The starting design was a 64-residue minibinder whose two helices lay against a DUF4352 domain-containing protein from Microbacterium invictum. All structures and binding effects described here were computed, and none has been tested experimentally.

Target: MSAPGWTRETADAATRRGVAVKRWAAWTAAGAMLVAAWGVAAITPPDDAASAPFPVAATLGSEATGRNMALTVTNPRMSEGATGRSAAQSRALWSAEGTWLVVDLEARSLDSDTGVHLNLVDLVVGERTFSASDRPVSMRRIGLATGLDQSGGLAYELPEDILDDAGAATARLRLGLSDDDRLDSVIELQLDLTTLPHESDAEIAEPDWSRP

Starting design: DLEDFSKEELEELFEISVETYKEMALDEQFNYDKMSKEEKKIRKEIKKALGKFFLFYPEYLKNQ

Structure prediction before any mutation:
């Protein structure tokens, strides 16, 4: 006699419950284990990062600390082409010709509620505002972790005459976290677009997470 | 209890925690607005616990 009639029905129910329980249980188990471990370690809370008034001015290459975020902007460059991983097609490369500003970013959340998203990613040139391109995979809208640095690029597609704008020497890169309700503090970096290196093509780094 | 774990166990837990957060962050980058309020709430609690561990672990390493 094969396995009892319950085996086929029971196996199906167990398999579907096993898959759903596995995904949900893995997330829940990791969280519960850390909460339980944290409950004992809570008598040694981590040092809180210094809060800064909103808005906050940043300096290229130096870490800026806002109320809910710390970040460093590096390697600003203009380019005629941009290349990255496609946001629209999994595992595909993406490229575009044009006038591009590409920057590298390292960032973390300072909020105890990890997962606030980098939704403000604007470049202001004179009276014009440009959001980071959503065509490549980048740091645009990435959730930032508390205590864990994340690195990646941002790319801005600009008009070909952007350097003729009087505001190009005093462009402002504006970066901020938000969740469902509101934008928190803004970190602002002034860039002189007229003095940046020019490259034929700039690679847009996809998000990566630092290890200590 | 994090104090009861060996250095090797904490390193493994940290790697798992980073990978767990990485998966959540990449998924949320494109899908967060489509998630239910209940899923967002559960994820927020998990991310809060992960964040506490991410703050703990570097300090633990400095004291080794």
């Amino acid at each position: 006699m094969s396995a009892p009639g319950w085996t086929r029905e029971t196996a199906d129910a167990a398999t579907r419950r096993g898959v759903a329980v596995k995904r949900w249980a893995a997330w829940t188990a990791a969280g519960a284990m850390l909460v339980a471990a944290w409950g004992v370690a809570a008598i040694t809370p981590p040092d809180d990062a210094a809060s800064a008034p909103f808005p906050v001015a940043a300096t290229l290459g130096s870490e800026a600390t806002g109320r809910n975020m710390a970040l460093t902007v590096t390697n600003p460059r203009m380019s005629e082409g941009a290349t990255g991983r496609s946001a629209a097609q999994s595992r595909a490369l993406w490229s575009a010709e044009g006038t591009w500003l590409v920057v590298d970013l390292e960032a973390r959340s300072l909020d105890s509620d990890t997962g606030v998203h980098l939704n403000l990613v604007d470049l202001v040139v004179g009276e014009r505002t440009f959001s980071a391109s959503d065509r490549p995979v980048s740091m645009r809208r990435i959730g930032l972790a508390t205590g864990l640095d994340q690195s990646g690029g941002l790319a801005y597609e600009l008009p070909e005459d952007i350097l003729d704008d009087a505001g190009a020497a005093t462009a402002r890169l504006r970066l901020g976290l938000s969740d469902d309700d509101r934008l928190d503090s803004v970190i602002e970096l002034q860039l002189d677009l007229t003095t940046l290196p020019h490259e034929s093509d700039a690679e847009i780094a996809e998000p990566d997470w630092s290890r200590p | 209890d994090l104090e009861d774990f060996s250095k090797e166990e904490l390193e493994e837990l940290f790697e798992i925690s980073v990978e767990t957060y990485k998966e959540m962050a990449l998924d949320e980058q494109f899908n967060y607005d489509k998630m239910s309020k209940e899923e967002k709430k559960i994820r927020k609690e998990i991310k809060k616990a992960l964040g506490k561990f991410f703050l703990f672990y570097p300090e633990y390493l400095k004291n080794q």

Both binder helices packed against a hydrophobic target helix bearing Trp24, Trp27, Leu34 and Trp38. The binder's first helix also reached the target's His117 and the loop from Ser138 to Leu148, while its second formed salt bridges with target Asp113 and Asp180. Each trial was compared with the best design so far, called the parent sequence.

## Trial 1: F14V+V18F

In the binder's first helix, Phe14 rested on target Pro212 and Val18 on target Leu148. For F14V+V18F, the model expected binding to fall sharply. No reliable bound arrangement emerged, so contacts could not explain the loss, and neither swap could be blamed alone. The pair was dropped.

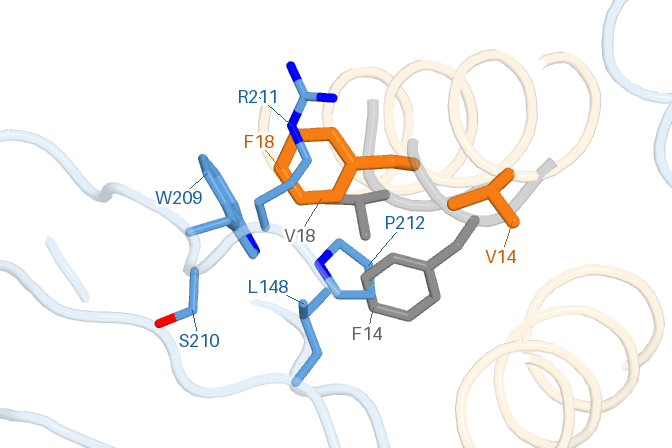
F14V+V18F, with old side chains in gray, new ones in orange, and target Leu148 and Trp209 through Pro212 in blue. These views use one predicted model apiece and draw its polar contacts as dashes; the discussion ignores those that don't recur across predictions.

## Trial 2: K52V

Lys52, in the binder's second helix, only grazed target Trp38. The predicted effect of K52V on binding was neutral. Valine packed against that tryptophan, but the binder shifted and gave up contacts with target Trp27, Gly31 and Leu34, which may have offset the gain. The parent sequence was unchanged.

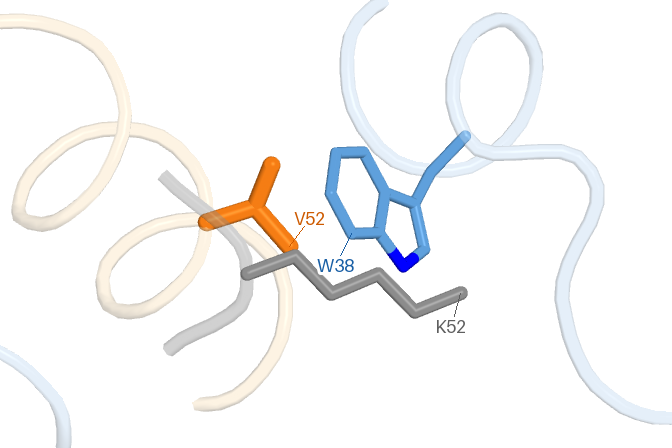
K52V beside target Trp38.

## Trial 3: Q29Y

The binder's first-helix Gln29 hydrogen-bonded to the target backbone at Ser138 and Arg140 and lay against Arg141 and Ile142. Applied to this binder, Q29Y was predicted to be detrimental to binding, and it was not kept. Tyrosine touched target Val137 and Ile142 and retained the Ser138 bond, but lost the bond to Arg140. A slim amide probably fitted this loop's backbone better than a ring.

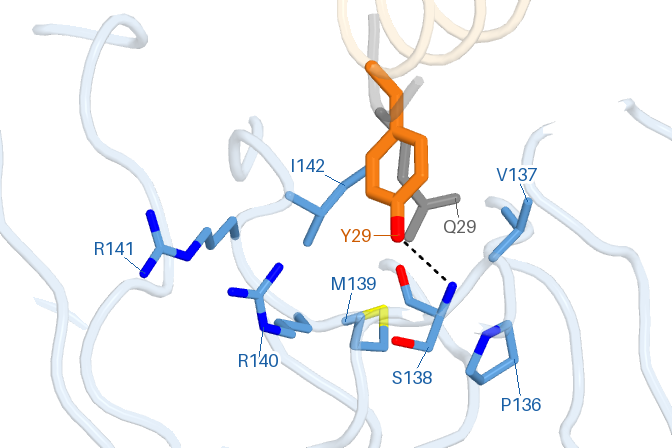
Q29Y against the target loop from Pro136 to Ile142.

## Trial 4: V18K

Binder Val18 sat against target Leu148. For V18K, the model expected binding to rise. Lysine kept that contact and added packing and a backbone hydrogen bond with target Trp209. Nearby, binder Lys22 gained a salt bridge to target Asp208, while binder Glu15 lost one to target Arg211. Lysine's long, flexible chain may have helped by spanning the leucine and the tryptophan. V18K entered the parent sequence.

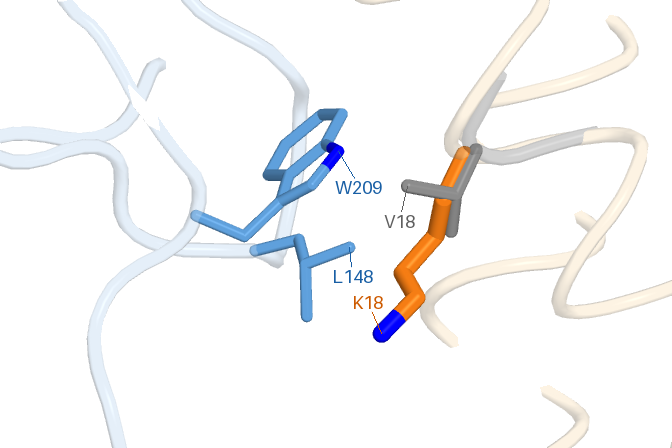
V18K with target Leu148 and Trp209, the old binder superimposed on the new pose.

## Trial 5: E28Q

Glu28, in the binder's first helix, packed against and hydrogen-bonded to His117 on a target strand. The computed effect of E28Q on binding was strongly detrimental. The binder moved, glutamine found no lasting partner, and binder Tyr32 also came away from His117. Since the two side chains are similar in size, the lost negative charge was a likely cause. Glu28 stayed.

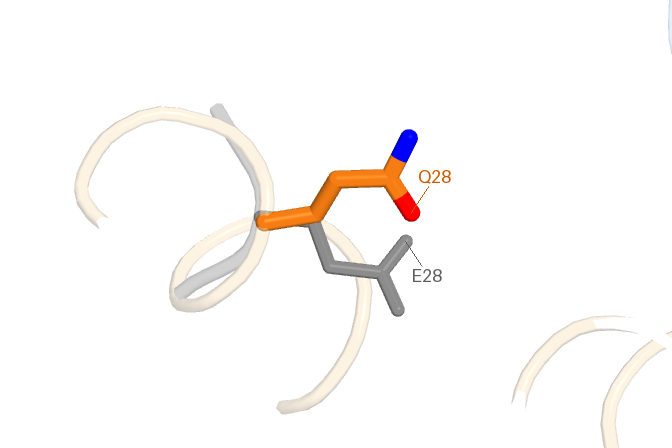
E28Q, with the old binder superimposed on the new pose and no target residue near enough to draw.

## Trial 6: L13V+L26V

Along the binder's first helix, Leu13 touched target Trp27 and Leu26 touched target Pro207. L13V+L26V was predicted to be detrimental to binding and was set aside. Val13 made no consistent contact, and Val26 only brushed target Val137. Valine's shorter reach and lower helix propensity could both have contributed, at either position.

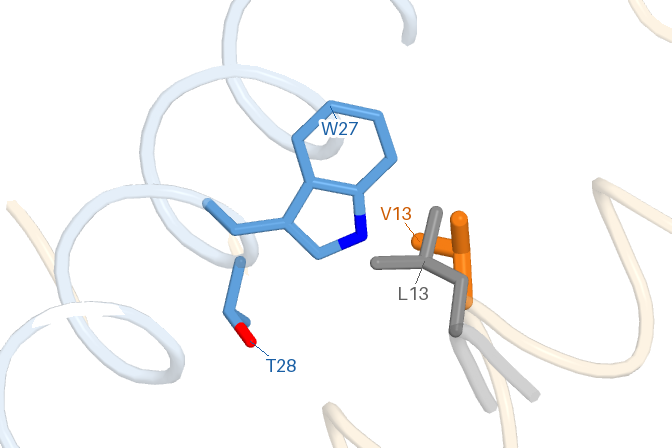
L13V near target Trp27 and Thr28.

## Trial 7: Y32P

Tyr32, late in the binder's first helix, leaned on target His117. For Y32P, the model expected binding to fall steeply. Proline did not hold on to the target, and a salt bridge from binder Asp33 to target Arg141 disappeared. Losing the aromatic ring probably hurt, and proline, which lacks a backbone amide hydrogen, may also have disturbed the helix. Tyr32 was retained.

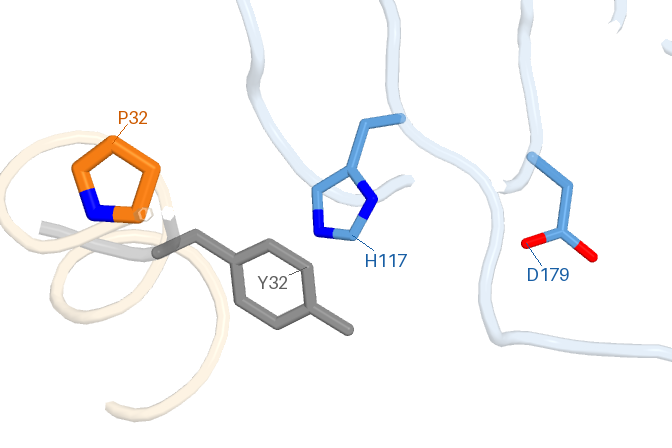
Y32P near target His117 and Asp179.

## Trial 8: F5M+Y21H

Phe5, in the binder's opening loop, had no regular target partner. Tyr21, in its first helix, hydrogen-bonded to the backbone of target Leu144 and packed against Leu144, Ala145 and Trp209. The modelled effect of F5M+Y21H on binding was favorable.

His21 preserved the packing and hydrogen-bonded to target Gln150 and the Gly143 backbone, while Met5 remained unengaged. A compact ring with two polar nitrogens plausibly suited this site, although neither swap was tested alone. Both joined V18K in the parent sequence.

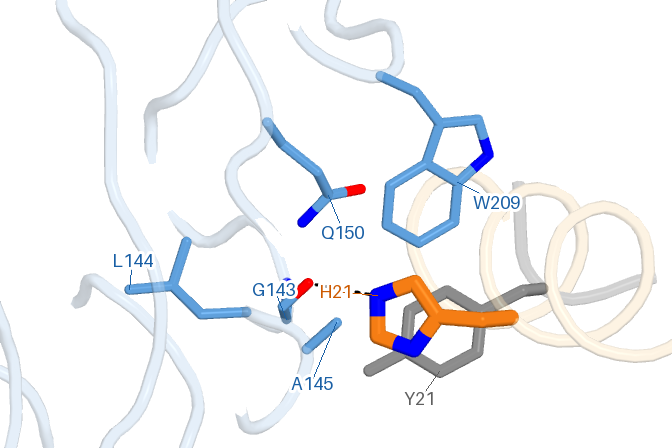
Y21H among target Gly143, Leu144, Ala145, Gln150 and Trp209.

## Trial 9: E23D+A25N

In the binder's first helix, Glu23 lay against and hydrogen-bonded to target Trp27, and Ala25 touched target Ile142. Applied to this binder, E23D+A25N was predicted to weaken binding. Asp23 lost hold of Trp27. Asn25 bonded to target Gln150 and the Gly143 backbone, while binder His21 lost those same bonds as the pose shifted. Asparagine may have displaced the histidine, though the shorter acid could have shared the blame. Neither swap was kept.

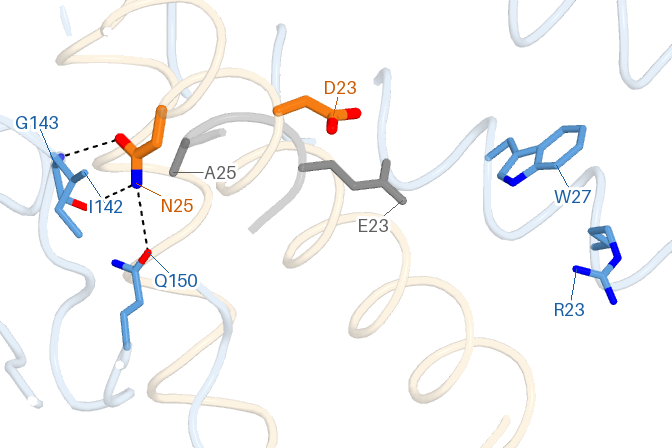
E23D+A25N with target Arg23, Trp27, Ile142, Gly143 and Gln150.

## Trial 10: M5Y+L50M

Binder Met5 had no stable contact, and Leu50, in the second helix, rested on target Leu34. For M5Y+L50M, the model expected binding to hold. Tyr5 reached target Ala37 and Met50 stayed on Leu34, while binder Phe54 left target Trp209. These small changes in packing may have balanced out, and the parent sequence stood.

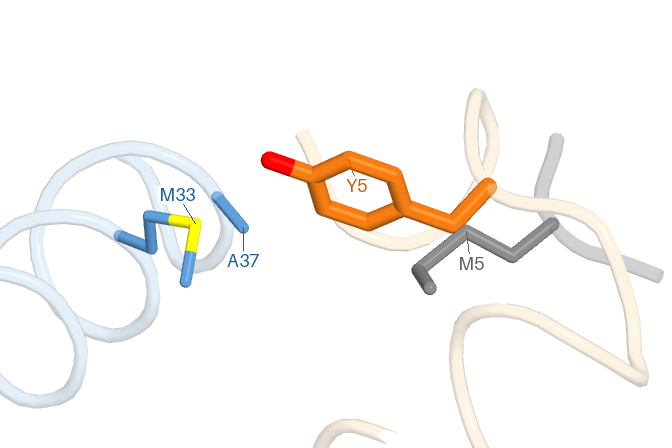
M5Y beside target Met33 and Ala37.

## Trial 11: E39V+A49M

From the binder's second helix, Glu39 contacted target Trp24 and Ala49 contacted target Leu34. The estimated effect of E39V+A49M on binding was neutral. Val39 skimmed target Gly39, and Met49 settled on target Met33. The binder shifted, gaining contacts with target Val116, Gly147 and Asp179 and losing some along the target helix, apparently an even trade. The pair was not carried forward.

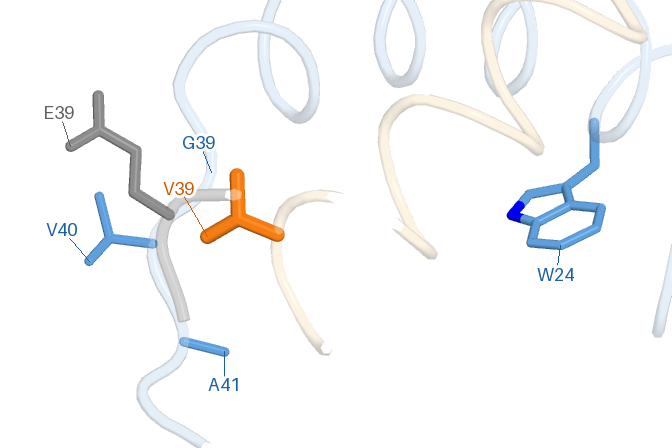
E39V with target Trp24, Gly39, Val40 and Ala41.

## Trial 12: E28Q

In the parent sequence, now carrying Met5 and His21, Glu28 still packed against and hydrogen-bonded to target His117. Here E28Q was predicted to be highly detrimental to binding and was rejected. Glutamine kept both interactions this time, but binder Tyr32 again left His117, and binder Glu23 left target Trp27. Together with trial 5, this suggested that a neutral hydrogen-bonding group could not stand in for the carboxylate.

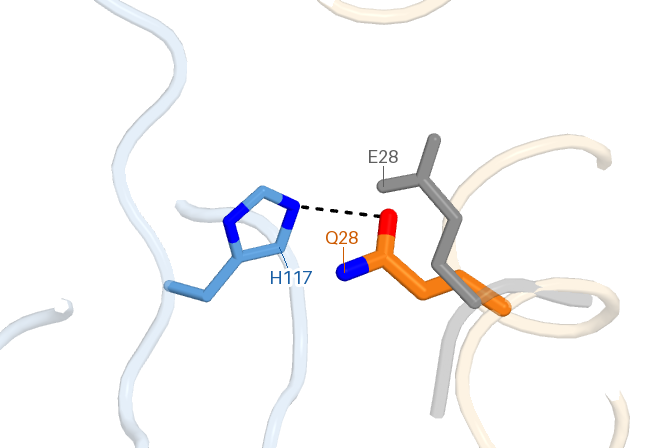
E28Q next to target His117.

## Trial 13: Y32W

Binder Tyr32 rested its ring on target His117. For Y32W, the model expected binding to stay about level. Tryptophan maintained that packing and added a hydrogen bond to target Asp180, without evident benefit. Set beside the proline result, this implied that either aromatic ring could serve here. The parent sequence kept tyrosine.

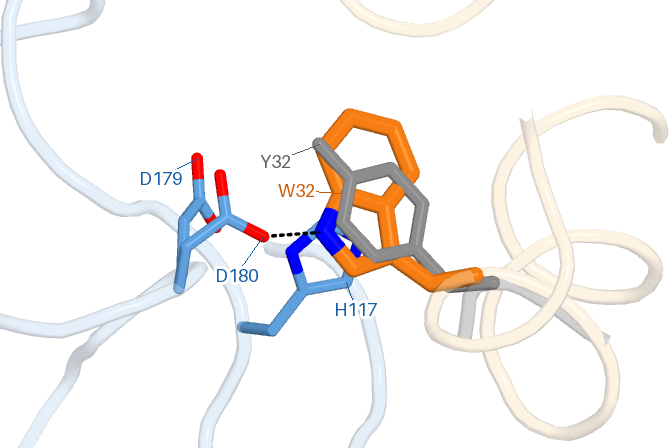
Y32W with target His117, Asp179 and Asp180.

## Trial 14: L2K+Q29F

Leu2, in the binder's opening loop, touched target Ala37 and Trp38, while binder Gln29 bonded to the target backbone at Ser138 and Arg140. The predicted effect of L2K+Q29F on binding was severely detrimental, and the pair was discarded.

Lys2 had no lasting contact, and Phe29 only packed against target Val137. The pose changed, and binder His21 lost its bond to target Gln150. Phenylalanine's side chain cannot replace the amide's hydrogen bonds, a likely cost in light of Q29Y, but the share due to L2K remained unknown.

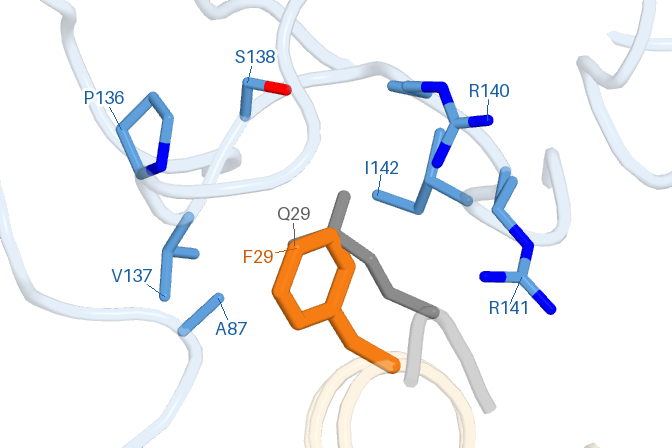
Q29F among target Ala87, Val137, Ser138, Arg140 and neighboring loop residues.

## Trial 15: E23S+K44E

Binder Glu23 packed against and hydrogen-bonded to target Trp27, and second-helix Lys44 made only glancing contact with target Ser112 and Asp113. Applied to this binder, E23S+K44E was predicted to be neutral for binding. Ser23 lightly touched target Arg23 and Trp27, and Glu44 had no steady partner. Salt bridges from binder Lys40 and Lys48 to target Asp180 and Asp113 were lost, suggesting that neither they nor the Glu23 bond were essential. The swaps were not adopted.

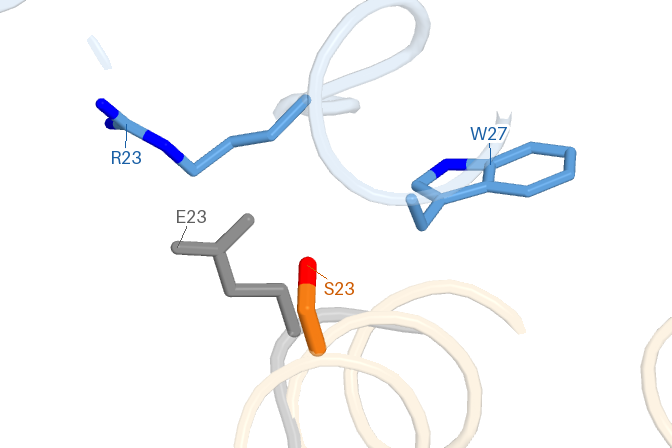
E23S near target Arg23 and Trp27.

## The final design

The best design came from trial 8 and carried F5M+V18K+Y21H. It was predicted to bind far better than the starting design, with a confidently modelled interface.

Final design: DLEDMSKEELEELFEISKETHKEMALDEQFNYDKMSKEEKKIRKEIKKALGKFFLFYPEYLKNQ

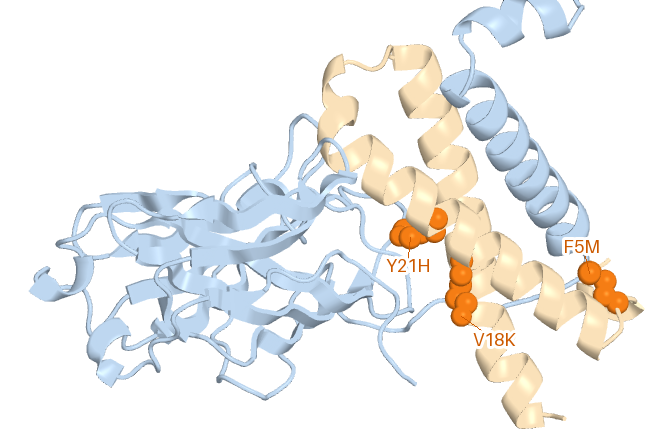
The final complex, with the target in pale blue, the binder in pale orange, and side chains that differ from the start as orange spheres.

## What this target wants from a binder

The predictions favored specific side chains along the binder's first helix. These were a long lysine at 18 across target Leu148 and Trp209, a glutamate at 28 and an aromatic ring at 32 against target His117, and a glutamine at 29 bonding to the target backbone at Ser138 and Arg140. Histidine at 21, facing target Gly143 and Gln150, also appeared favored, though it was introduced only alongside F5M.

Hydrophobic binder residues, including Leu13, Ile46, Leu50, Phe53 and Phe56, covered the target helix, and the swaps tried nearby at 39, 49, 50 and 52 brought no predicted gain. The models argued against a neutral amide at 28, an aromatic ring at 29 and proline at 32. On the weaker evidence of paired swaps, they also disfavored shortening the leucines at 13 and 26, exchanging the side chains at 14 and 18, and placing a rival for His21's hydrogen bonds at 25.